Client: The target is 4a-hydroxytetrahydrobiopterin dehydratase from Bacillales: MEDVKVQAEKMDGWSVENEVVIRKFKFVKYLDGISFAEKIGTYAESVQHHPFISIDYTTVTVSWTTHSKNALTEKDIAAAKACNNLYRLFN

My starting antibody Fv, numbered sequentially along each chain, is: VH: QVQLVQSGAEVKKPGASVKVSCKGSGYDFIFIPIHWVRQAPGQRLEWIGEIHQLSEDSRYNQKFKGRVTLTVDISASTAYMELSSLRSEDTAVYYCARNNPKLLALDIWGQGTLVTVSS VL: DVVMTQSPLSLPVTPGEPASISCRSSQSLLSSDGKILLNWYLQKPGQSPQLLIYGGSNRASGVPDRFSGSGSGTDFTLKISRVEAEDVGVYYCMQGLEYPHTFGQGTKVEIK

Here is the predicted structure of the unmutated complex.
């Protein structure tokens, strides 16, 4: 079984920092960033695992961690992949 | 209107495979997970598995031991369930249903697809 | 697997009378964040299942208020205050907390 941190380091566009995976997503239109954040919220509710989301104009920053474990888990890997797949639909 | 529409009935021989489709409309299909449930004649409902389209995660009932594969075609808003190495006990109605994240429940079901496995 | 046990399995009723269906799980259905992962479905003759109750006690959209759900932990009840002819069918409880998700045996409600 591959270690969670190794999996996280392989994910396109994500950085690993203190048991958190974080990525900035850039958009041409401001409202696409809002829509992206809303759709990540829908995913979060469906899996009962929630991110930190920050929106600065057309840049959306998303970070994941598993607070109950104070660590990265497979839930964070799946969530980061969901964000990447969602972002492809905006391009 | 929100709906899930499944492919038509299938008759298969033991050892074959079947692939059932489930097309969603009237909502954001790719953001609401699809579950598959079957019901053999006179039996209770039985959960087969689920797929989360965006994460590409799927989960399966171990009873099927690698015989089931759940996939999606996002561009067609369609989920698929493929069951291989069919046995006569796989004769059942197969349902798709969406798991509404606000309810954590299967709130919309397809009409069902009868799969008959016979010699 | 979490075993879901319904009682009774057959429930003949007279229209206008109340009905009560019990569902017991082999383990608690309360999640760590306080949600109850017990749902009730009705399968009318020749139809797909339809959601009646979610979260143990919440009525789904369009479900008449004669249907109510209650219970917590491992013991759950679905009540119909006044049974109508359209209520016939098989009622299933379902747990959504543990994999694989599992259903009860079903309770067939019919008019006598």
């Amino acid at each position: 079984m591959e270690d969670v941190k190794v999996q996280a380091e392989k994910m396109d566009g994500w950085s690993v920092e203190n048991e958190v995976v974080i990525r900035k997503f850039k958009f041409v239109k401001y409202l696409d960033g809002i829509s992206f954040a809303e759709k990540i919220g829908t995913y979060a509710e469906s899996v009962q695992h929630h991110p930190f989301i920050s929106i600065d104009y057309t840049t959306v920053t998303v970070s994941w961690t598993t607070h109950s474990k104070n660590a990265l888990t497979e839930k964070d890997i799946a969530a980061a992949k969901a964000c990447n797949n969602l972002y492809r639909l905006f391009n | 209107q929100v709906q899930l529409v499944q492919s038509g009935a299938e008759v298969k021989k033991p050892g074959a495979s079947v692939k059932v489709s489930c097309k969603g409309s009237g909502y954001d299909f790719i953001f609401i997970p699809i579950h598959w449930v079957r019901q053999a004649p006179g039996q209770r409902l039985e959960w087969i598995g689920e797929i989360h389209q965006l994460s590409e995660d799927s989960r399966y009932n171990q009873k099927f031991k690698g015989r089931v594969t759940l996939t999606v075609d996002i561009s067609a808003s369609t989920a698929y369930m493929e069951l291989s190495s069919l046995r006569s006990e796989d004769t059942a109605v197969y349902y798709c249903a969406r798991n509404n994240p606000k309810l954590l429940a299967l709130d919309i079901w397809g009409q069902g697809t009868l799969v008959t496995v016979s010699s | 697997d979490v075993v879901m046990t319904q009682s009774p399995l057959s429930l003949p009723v007279t229209p206008g009378e109340p009905a009560s269906i019990s569902c017991r799980s082999s383990q608690s259905l309360l999640s760590s964040d306080g949600k109850i992962l017990l749902n009730w479905y009705l399968q009318k003759p020749g139809q797909s299942p339809q959601l009646l109750i979610y979260g143990g006690s919440n009525r789904a959209s369009g479900v008449p208020d004669r249907f109510s759900g209650s219970g917590s932990g491992t013991d759950f009840t679905l009540k119909i205050s006044r049974v109508e002819a359209e209520d016939v069918g098989v009622y299933y409880c379902m747990q959504g907390l543990e994999y694989p998700h599992t259903f009860g045996q079903g309770t067939k409600v019919e008019i006598k």

Where is the site?

Consultant: It is a helical surface comprising target K39, T42, Y43, S46, V47, A78, K81, A82, N85, L86 and L89. All structures and binding changes here are computed, with no laboratory measurement. The starting Fv has no reliable placement on the target, so its contacts are unknown. Each variant is compared with the parent, the best design so far.

Client: Would heavy-chain L54→V, in CDR-H2, be a step backward?

Consultant: Yes, predicted binding worsens. Valine is shorter and branches nearer the backbone, but without a dependable pose I cannot tie that to a contact.

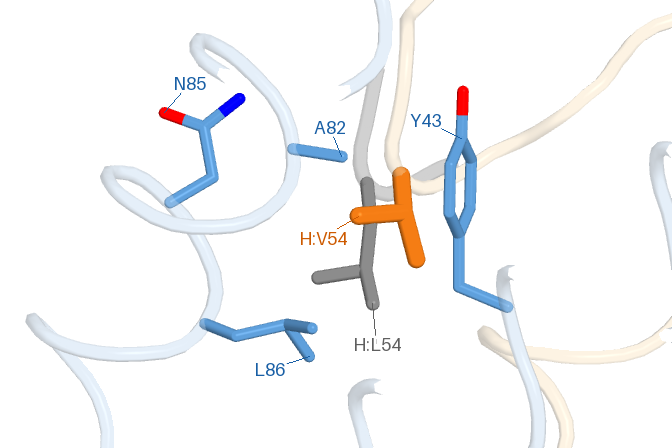
Heavy-chain L54→V is shown with the old side chain gray, the new one orange, and target Y43, A82, N85 and L86 blue. Only one of the repeated predictions is pictured each time, with dashes for its possible hydrogen bonds; the discussion ignores those that don't recur across predictions.

Client: Estimate whether heavy-chain F31→R, in CDR-H1, improves, impairs, or maintains binding.

Consultant: It likely impairs binding. An aromatic ring gives way to a flexible, positive side chain, and the placement stays uncertain.

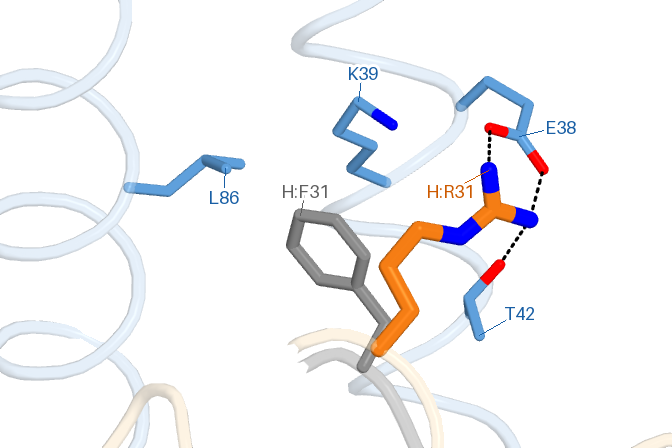
Heavy-chain F31→R appears with target E38, K39, T42 and L86.

Client: Is the Fv a worse binder than the parent after heavy-chain S55→G/P101→K/L104→I, spanning CDR-H2 and CDR-H3?

Consultant: Yes, it is predicted to bind worse. Adding glycine and removing proline could loosen both loops, though no trustworthy pose supports that idea.

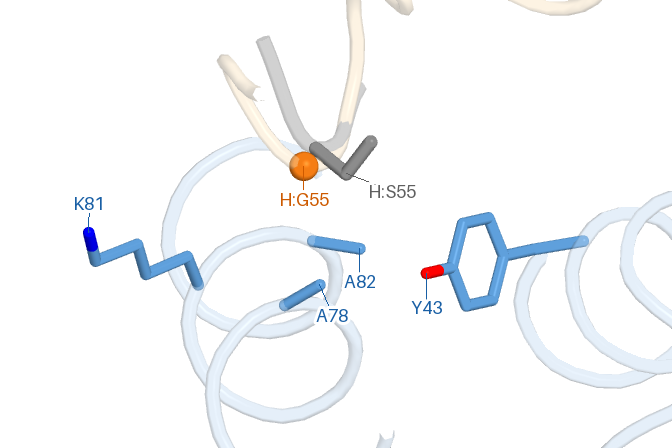
Heavy-chain S55→G is drawn with target Y43, A78, K81 and A82.

Client: Would heavy-chain P33→I/L54→K/E56→D, in CDR-H1 and CDR-H2, set the binder back?

Consultant: Yes, modelled binding worsens. The Fv remains unsettled, and the three effects cannot be separated.

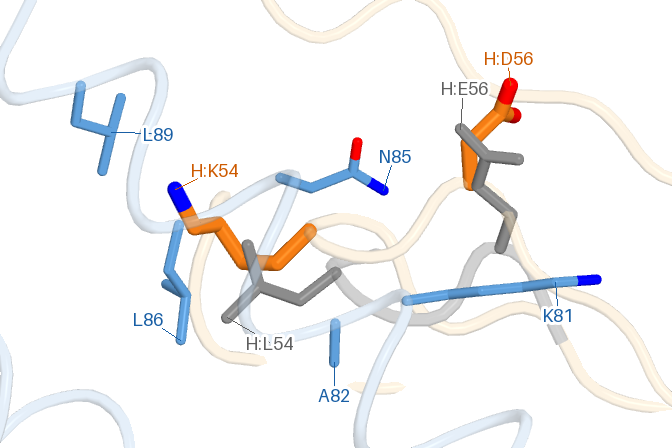
Heavy-chain L54→K/E56→D appears with target K81, A82, N85, L86 and L89.

Client: What is your estimate for heavy-chain L54→Q alone?

Consultant: It likely impairs binding. Trading a hydrophobic side chain for an amide may be the cost, but there are no reliable contacts to check.

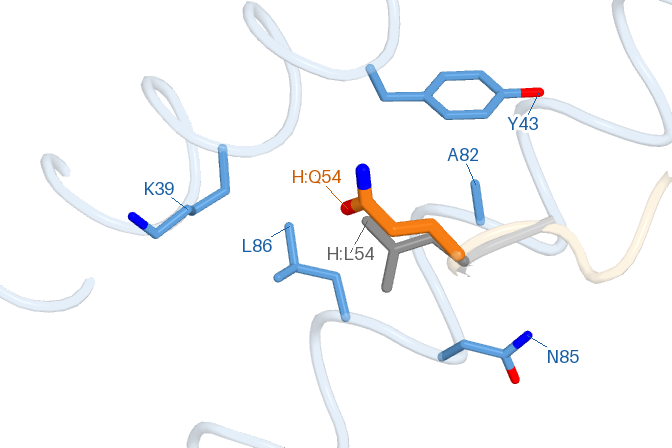
Heavy-chain L54→Q is shown with target K39, Y43, A82, N85 and L86.

Client: Is heavy-chain F31→T/H52→L/L54→F, across CDR-H1 and CDR-H2, worse than the parent?

Consultant: Yes, it is expected to bind worse, again without a clear pose. Position 54 stays hydrophobic, but any of the mutations could be responsible.

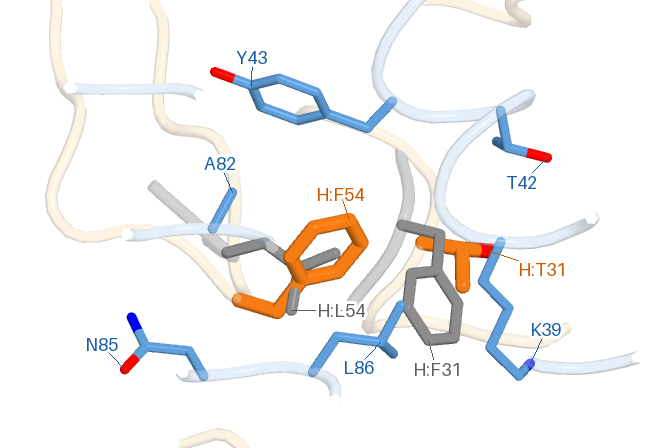
Heavy-chain F31→T/L54→F appears with target K39, T42, Y43, A82, N85 and L86.

Client: Would heavy-chain F31→E/L54→T/E56→W be a step backward?

Consultant: Yes, computed binding worsens. Two hydrophobic residues turn polar while an acid becomes a bulky aromatic, and the placement is too doubtful to say which matters.

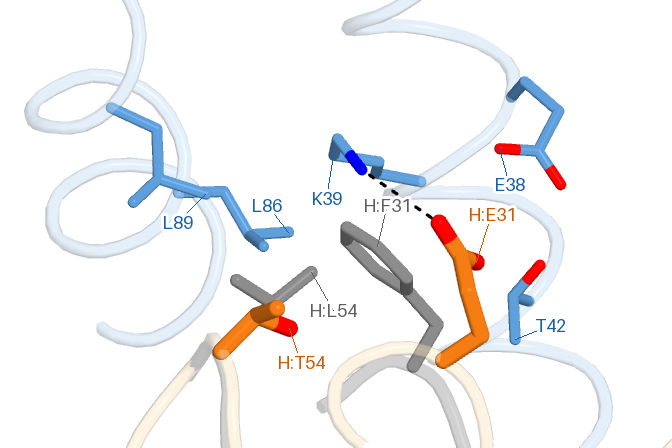
Heavy-chain F31→E/L54→T is shown with target E38, K39, T42, L86 and L89, the old binder laid onto the new pose.

Client: Does heavy-chain L54→N improve, impair, or maintain binding?

Consultant: It likely impairs it, with the pose unresolved. Valine, glutamine and asparagine each fall short alone, suggesting that both leucine's shape and its hydrophobicity matter.

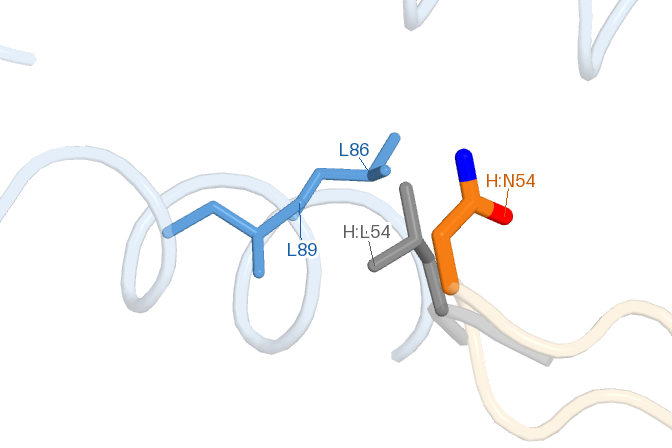
Heavy-chain L54→N appears with target L86 and L89, the old binder superimposed on the new pose.

Client: Is the binder worse after heavy-chain I30→F/L54→F/L104→M, one mutation in each heavy-chain CDR?

Consultant: Yes, it is predicted to bind worse, and no firm pose explains why. All three positions remain hydrophobic, so that property alone seems insufficient.

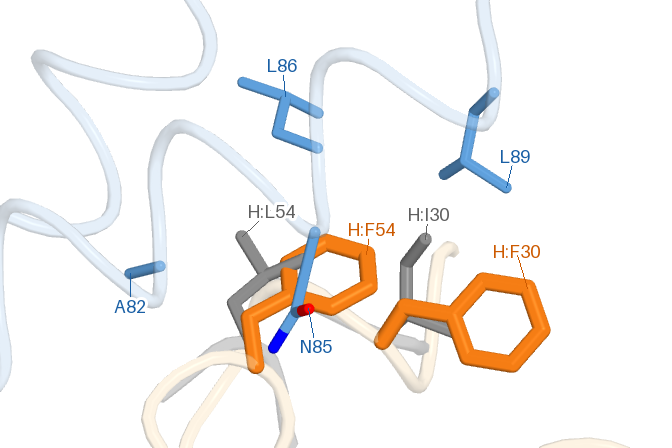
Heavy-chain I30→F/L54→F is drawn with target A82, N85, L86 and L89.

Client: Would light-chain A60→F, in CDR-L2, be a step backward?

Consultant: No, it is a predicted step forward, and this variant becomes the parent. The Fv now has a defined placement, with heavy-chain loops against the target's helices. Light-chain F60 itself makes no consistent target contact, so the benefit is presumably indirect.

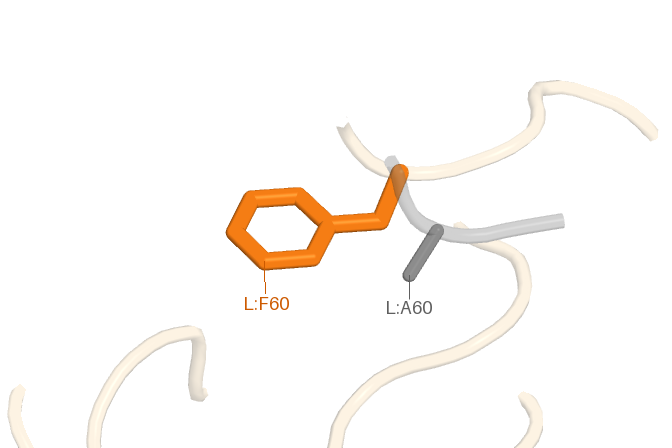
Light-chain A60→F is shown with no target residue close enough to draw.

Client: In this parent, heavy-chain F31 rests against target K39 and L86, heavy-chain E56 forms a salt bridge with target K81, and heavy-chain P101 meets target T42, E45 and S46. Estimate the effect of heavy-chain F31→T/E56→D/P101→L.

Consultant: It likely impairs binding, and the placement becomes uncertain again. Threonine offers less surface, aspartate has less reach toward the lysine, and leucine lacks proline's rigidity. Any of these could contribute.

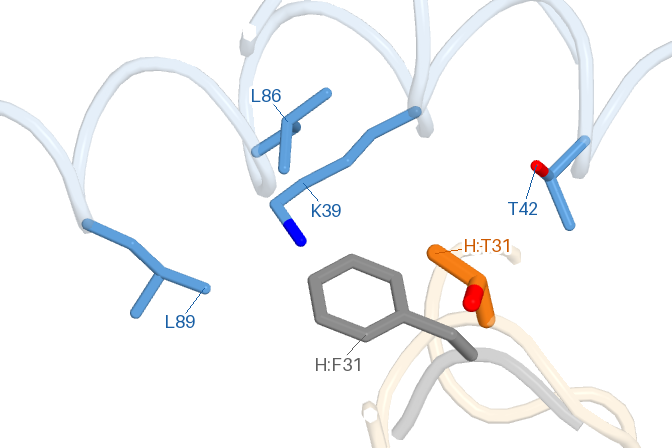
Heavy-chain F31→T appears with target K39, T42, L86 and L89.

Client: Heavy-chain F31→R/P33→D/L104→I replaces that same ring, a proline touching target S46, and a leucine grazing target E45 and Q48. Is it worse than the parent?

Consultant: Yes, it is predicted to bind far worse, with no dependable pose. Placing two charges where nonpolar residues met the target may be costly, because charged groups resist losing their surrounding water.

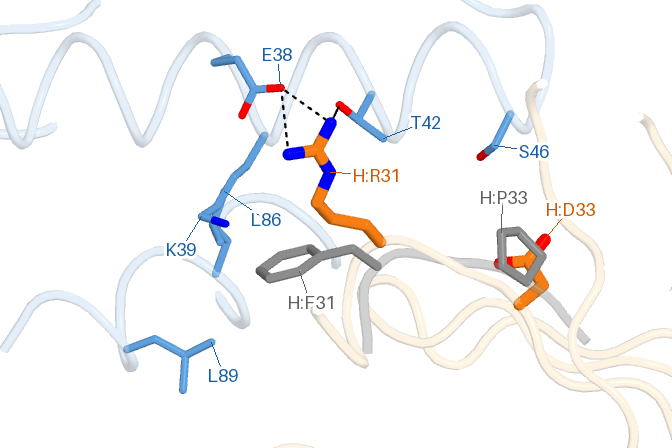
Heavy-chain F31→R/P33→D is drawn with target E38, K39, T42, S46, L86 and L89.

Client: Would heavy-chain L54→N/P101→E/L104→I be a step backward? Besides changing those CDR-H3 residues, it removes a leucine that nestles among target Y43, A82, N85 and L86, with a backbone hydrogen bond to N85.

Consultant: Yes, modelled binding worsens greatly, and the Fv loses its clear placement. Asparagine probably suits that largely hydrophobic patch poorly, consistent with its earlier result alone. The new glutamate might also repel target E45.

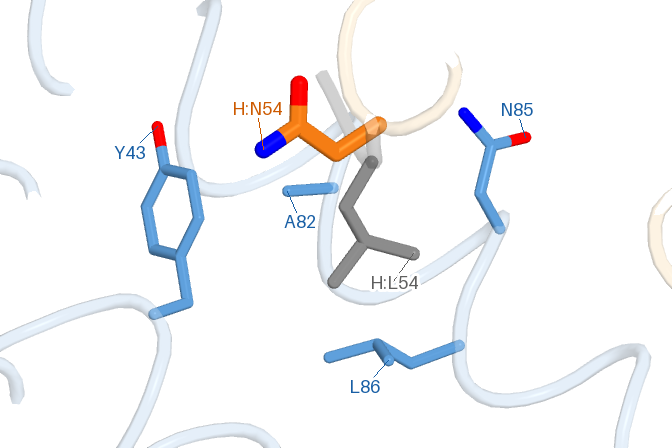
Heavy-chain L54→N appears with target Y43, A82, N85 and L86.

Client: Heavy-chain S55 lies against target Y43 and A78. Estimate what happens when it changes along with the same leucine and proline, in heavy-chain L54→W/S55→R/P101→Y.

Consultant: That likely impairs binding severely, leaving no reliable pose. All three replacements are larger, so crowding against the helices is plausible, though no single mutation can be blamed.

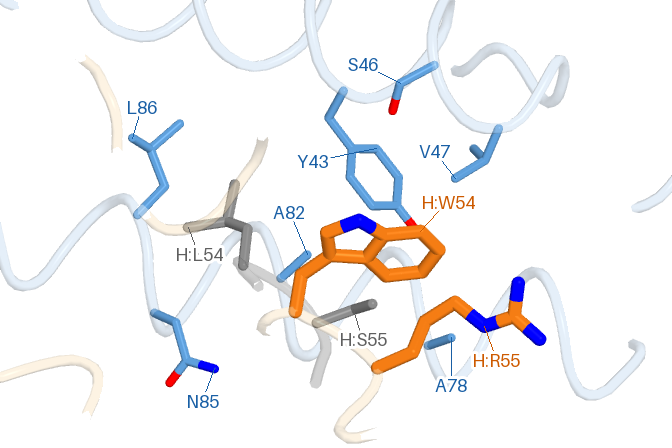
Heavy-chain L54→W/S55→R is shown with target Y43, S46, V47, A78, A82, N85 and L86.

Client: Is the binder worse after heavy-chain Q53→P/D57→R, in CDR-H2, plus light-chain E98→Q, in CDR-L3? Of the old residues, only heavy-chain D57 reaches the target, just brushing A78.

Consultant: No, it is predicted to bind far better, and all three mutations enter the parent. Heavy-chain R57 sits against target A78, while the other two make no lasting contact. Heavy-chain F31 trades target L86 for T42 and Y43, heavy-chain H52 trades target V47 for Y43, and heavy-chain P33 leaves target S46.

The interface thus gathers around target Y43. Proline may hold CDR-H2 in a suitable shape, and removing two negative charges may matter, but the credit belongs to the set.

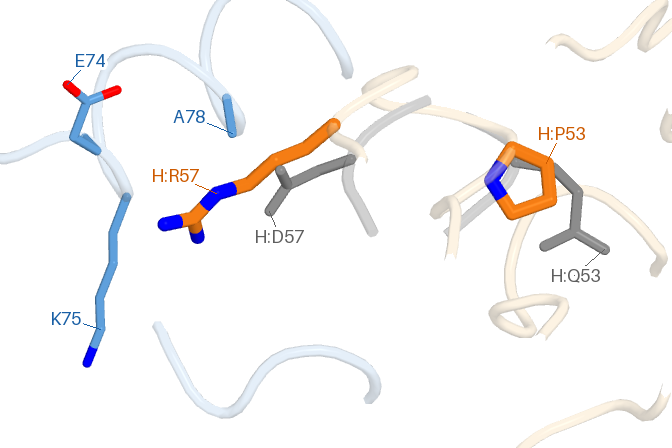
Heavy-chain Q53→P/D57→R appears with target E74, K75 and A78.

Client: Would heavy-chain F31→D be a step backward, with the ring now touching target K39, T42 and Y43?

Consultant: Yes, predicted binding worsens sharply. The aspartate still meets target K39 and T42 and forms a salt bridge with K39, but loses Y43. Heavy-chain D28 also pairs with that lysine, heavy-chain P33 regains target S46, and heavy-chain framework residue I74 loses target L89.

Exposed salt bridges apparently cannot repay the lost nonpolar contact. A preference for the ring also fits the earlier variants carrying arginine, threonine or glutamate here.

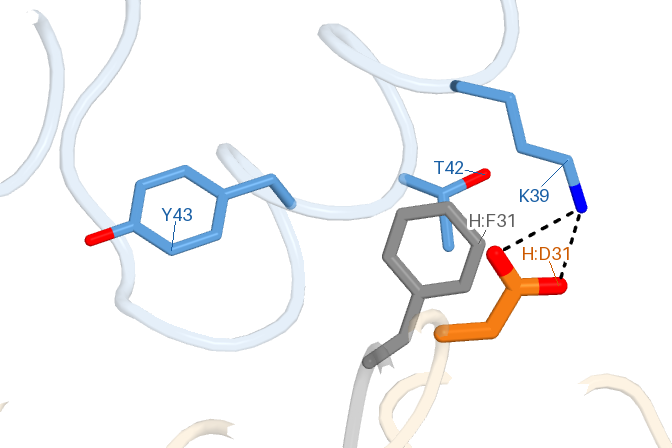
Heavy-chain F31→D is drawn with target K39, T42 and Y43.

Client: Estimate whether heavy-chain P33→S improves, impairs, or maintains binding. In the current parent, this proline has no persistent target contact.

Consultant: It likely maintains binding, and the parent is kept. Serine does not engage the target either, which may be why the exchange is tolerated.

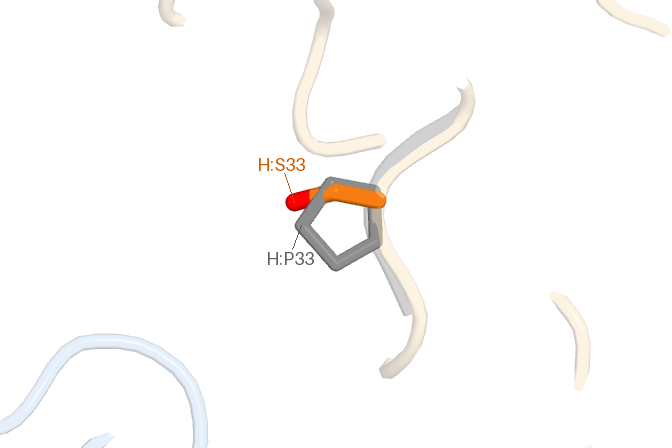
Heavy-chain P33→S is shown with no target residue near enough to include.

Client: Is heavy-chain I32→H/R57→D/L104→K worse than the parent? The arginine touches target A78, while the CDR-H1 isoleucine and CDR-H3 leucine have no regular contact.

Consultant: No, it is predicted to bind better and becomes the parent. The restored aspartate still meets target A78, the histidine and lysine make no stable contact, and heavy-chain S55 gains target A82. These contacts do not reveal which mutation helps. They do suggest that arginine is unnecessary for reaching target A78.

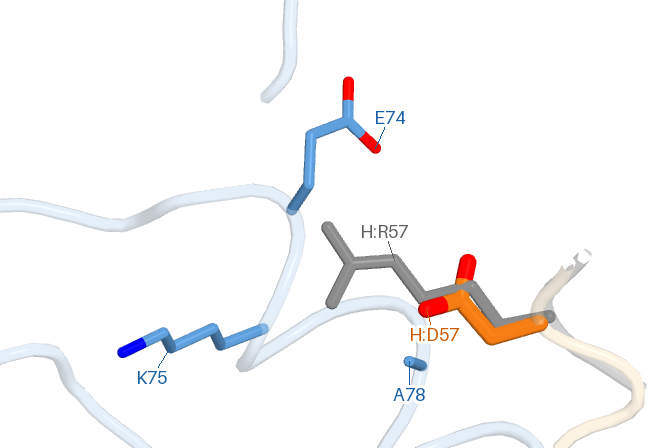
Heavy-chain R57→D appears with target E74, K75 and A78.

Client: Which design is best overall?

Consultant: The one carrying heavy-chain I32→H/Q53→P/L104→K and light-chain A60→F/E98→Q. It has a confidently modelled interface and is predicted to bind far better than the start.

Its sequence is: VH: QVQLVQSGAEVKKPGASVKVSCKGSGYDFIFHPIHWVRQAPGQRLEWIGEIHPLSEDSRYNQKFKGRVTLTVDISASTAYMELSSLRSEDTAVYYCARNNPKLKALDIWGQGTLVTVSS VL: DVVMTQSPLSLPVTPGEPASISCRSSQSLLSSDGKILLNWYLQKPGQSPQLLIYGGSNRFSGVPDRFSGSGSGTDFTLKISRVEAEDVGVYYCMQGLQYPHTFGQGTKVEIK

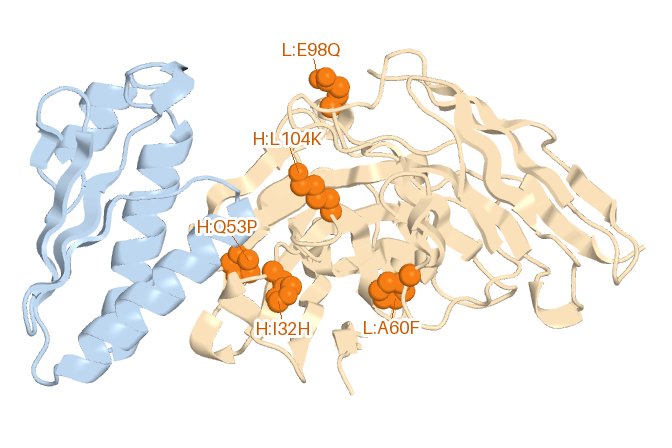
The whole final complex shows the target in pale blue and the binder in pale orange, with side chains that differ from the start as orange spheres.

Client: What does this target want from a binder?

Consultant: The predictions favor a snug, largely nonpolar fit around target Y43. That means an aromatic ring at heavy-chain 31, against target K39, T42 and Y43. It also means leucine at heavy-chain 54, among target Y43, A82, N85 and L86, with a backbone hydrogen bond to N85. Heavy-chain H52 adds contact with target Y43 and a hydrogen bond to S46, while the small heavy-chain S55 fits beside target Y43, A78 and A82.

Around that core, heavy-chain D57, I74 and P101 meet target A78, L89 and S46, respectively. Keeping heavy-chain H52, S55 and P101 looks sensible, although they change only in combinations.

The predictions argue against charge at heavy-chain 31, even when it gains a salt bridge, against shorter or polar residues at 54, and against enlarging 54, 55 and 101 together. None of the retained mutations touches the target consistently, so the favored approach is to preserve the contact residues and vary the loop positions that may support them.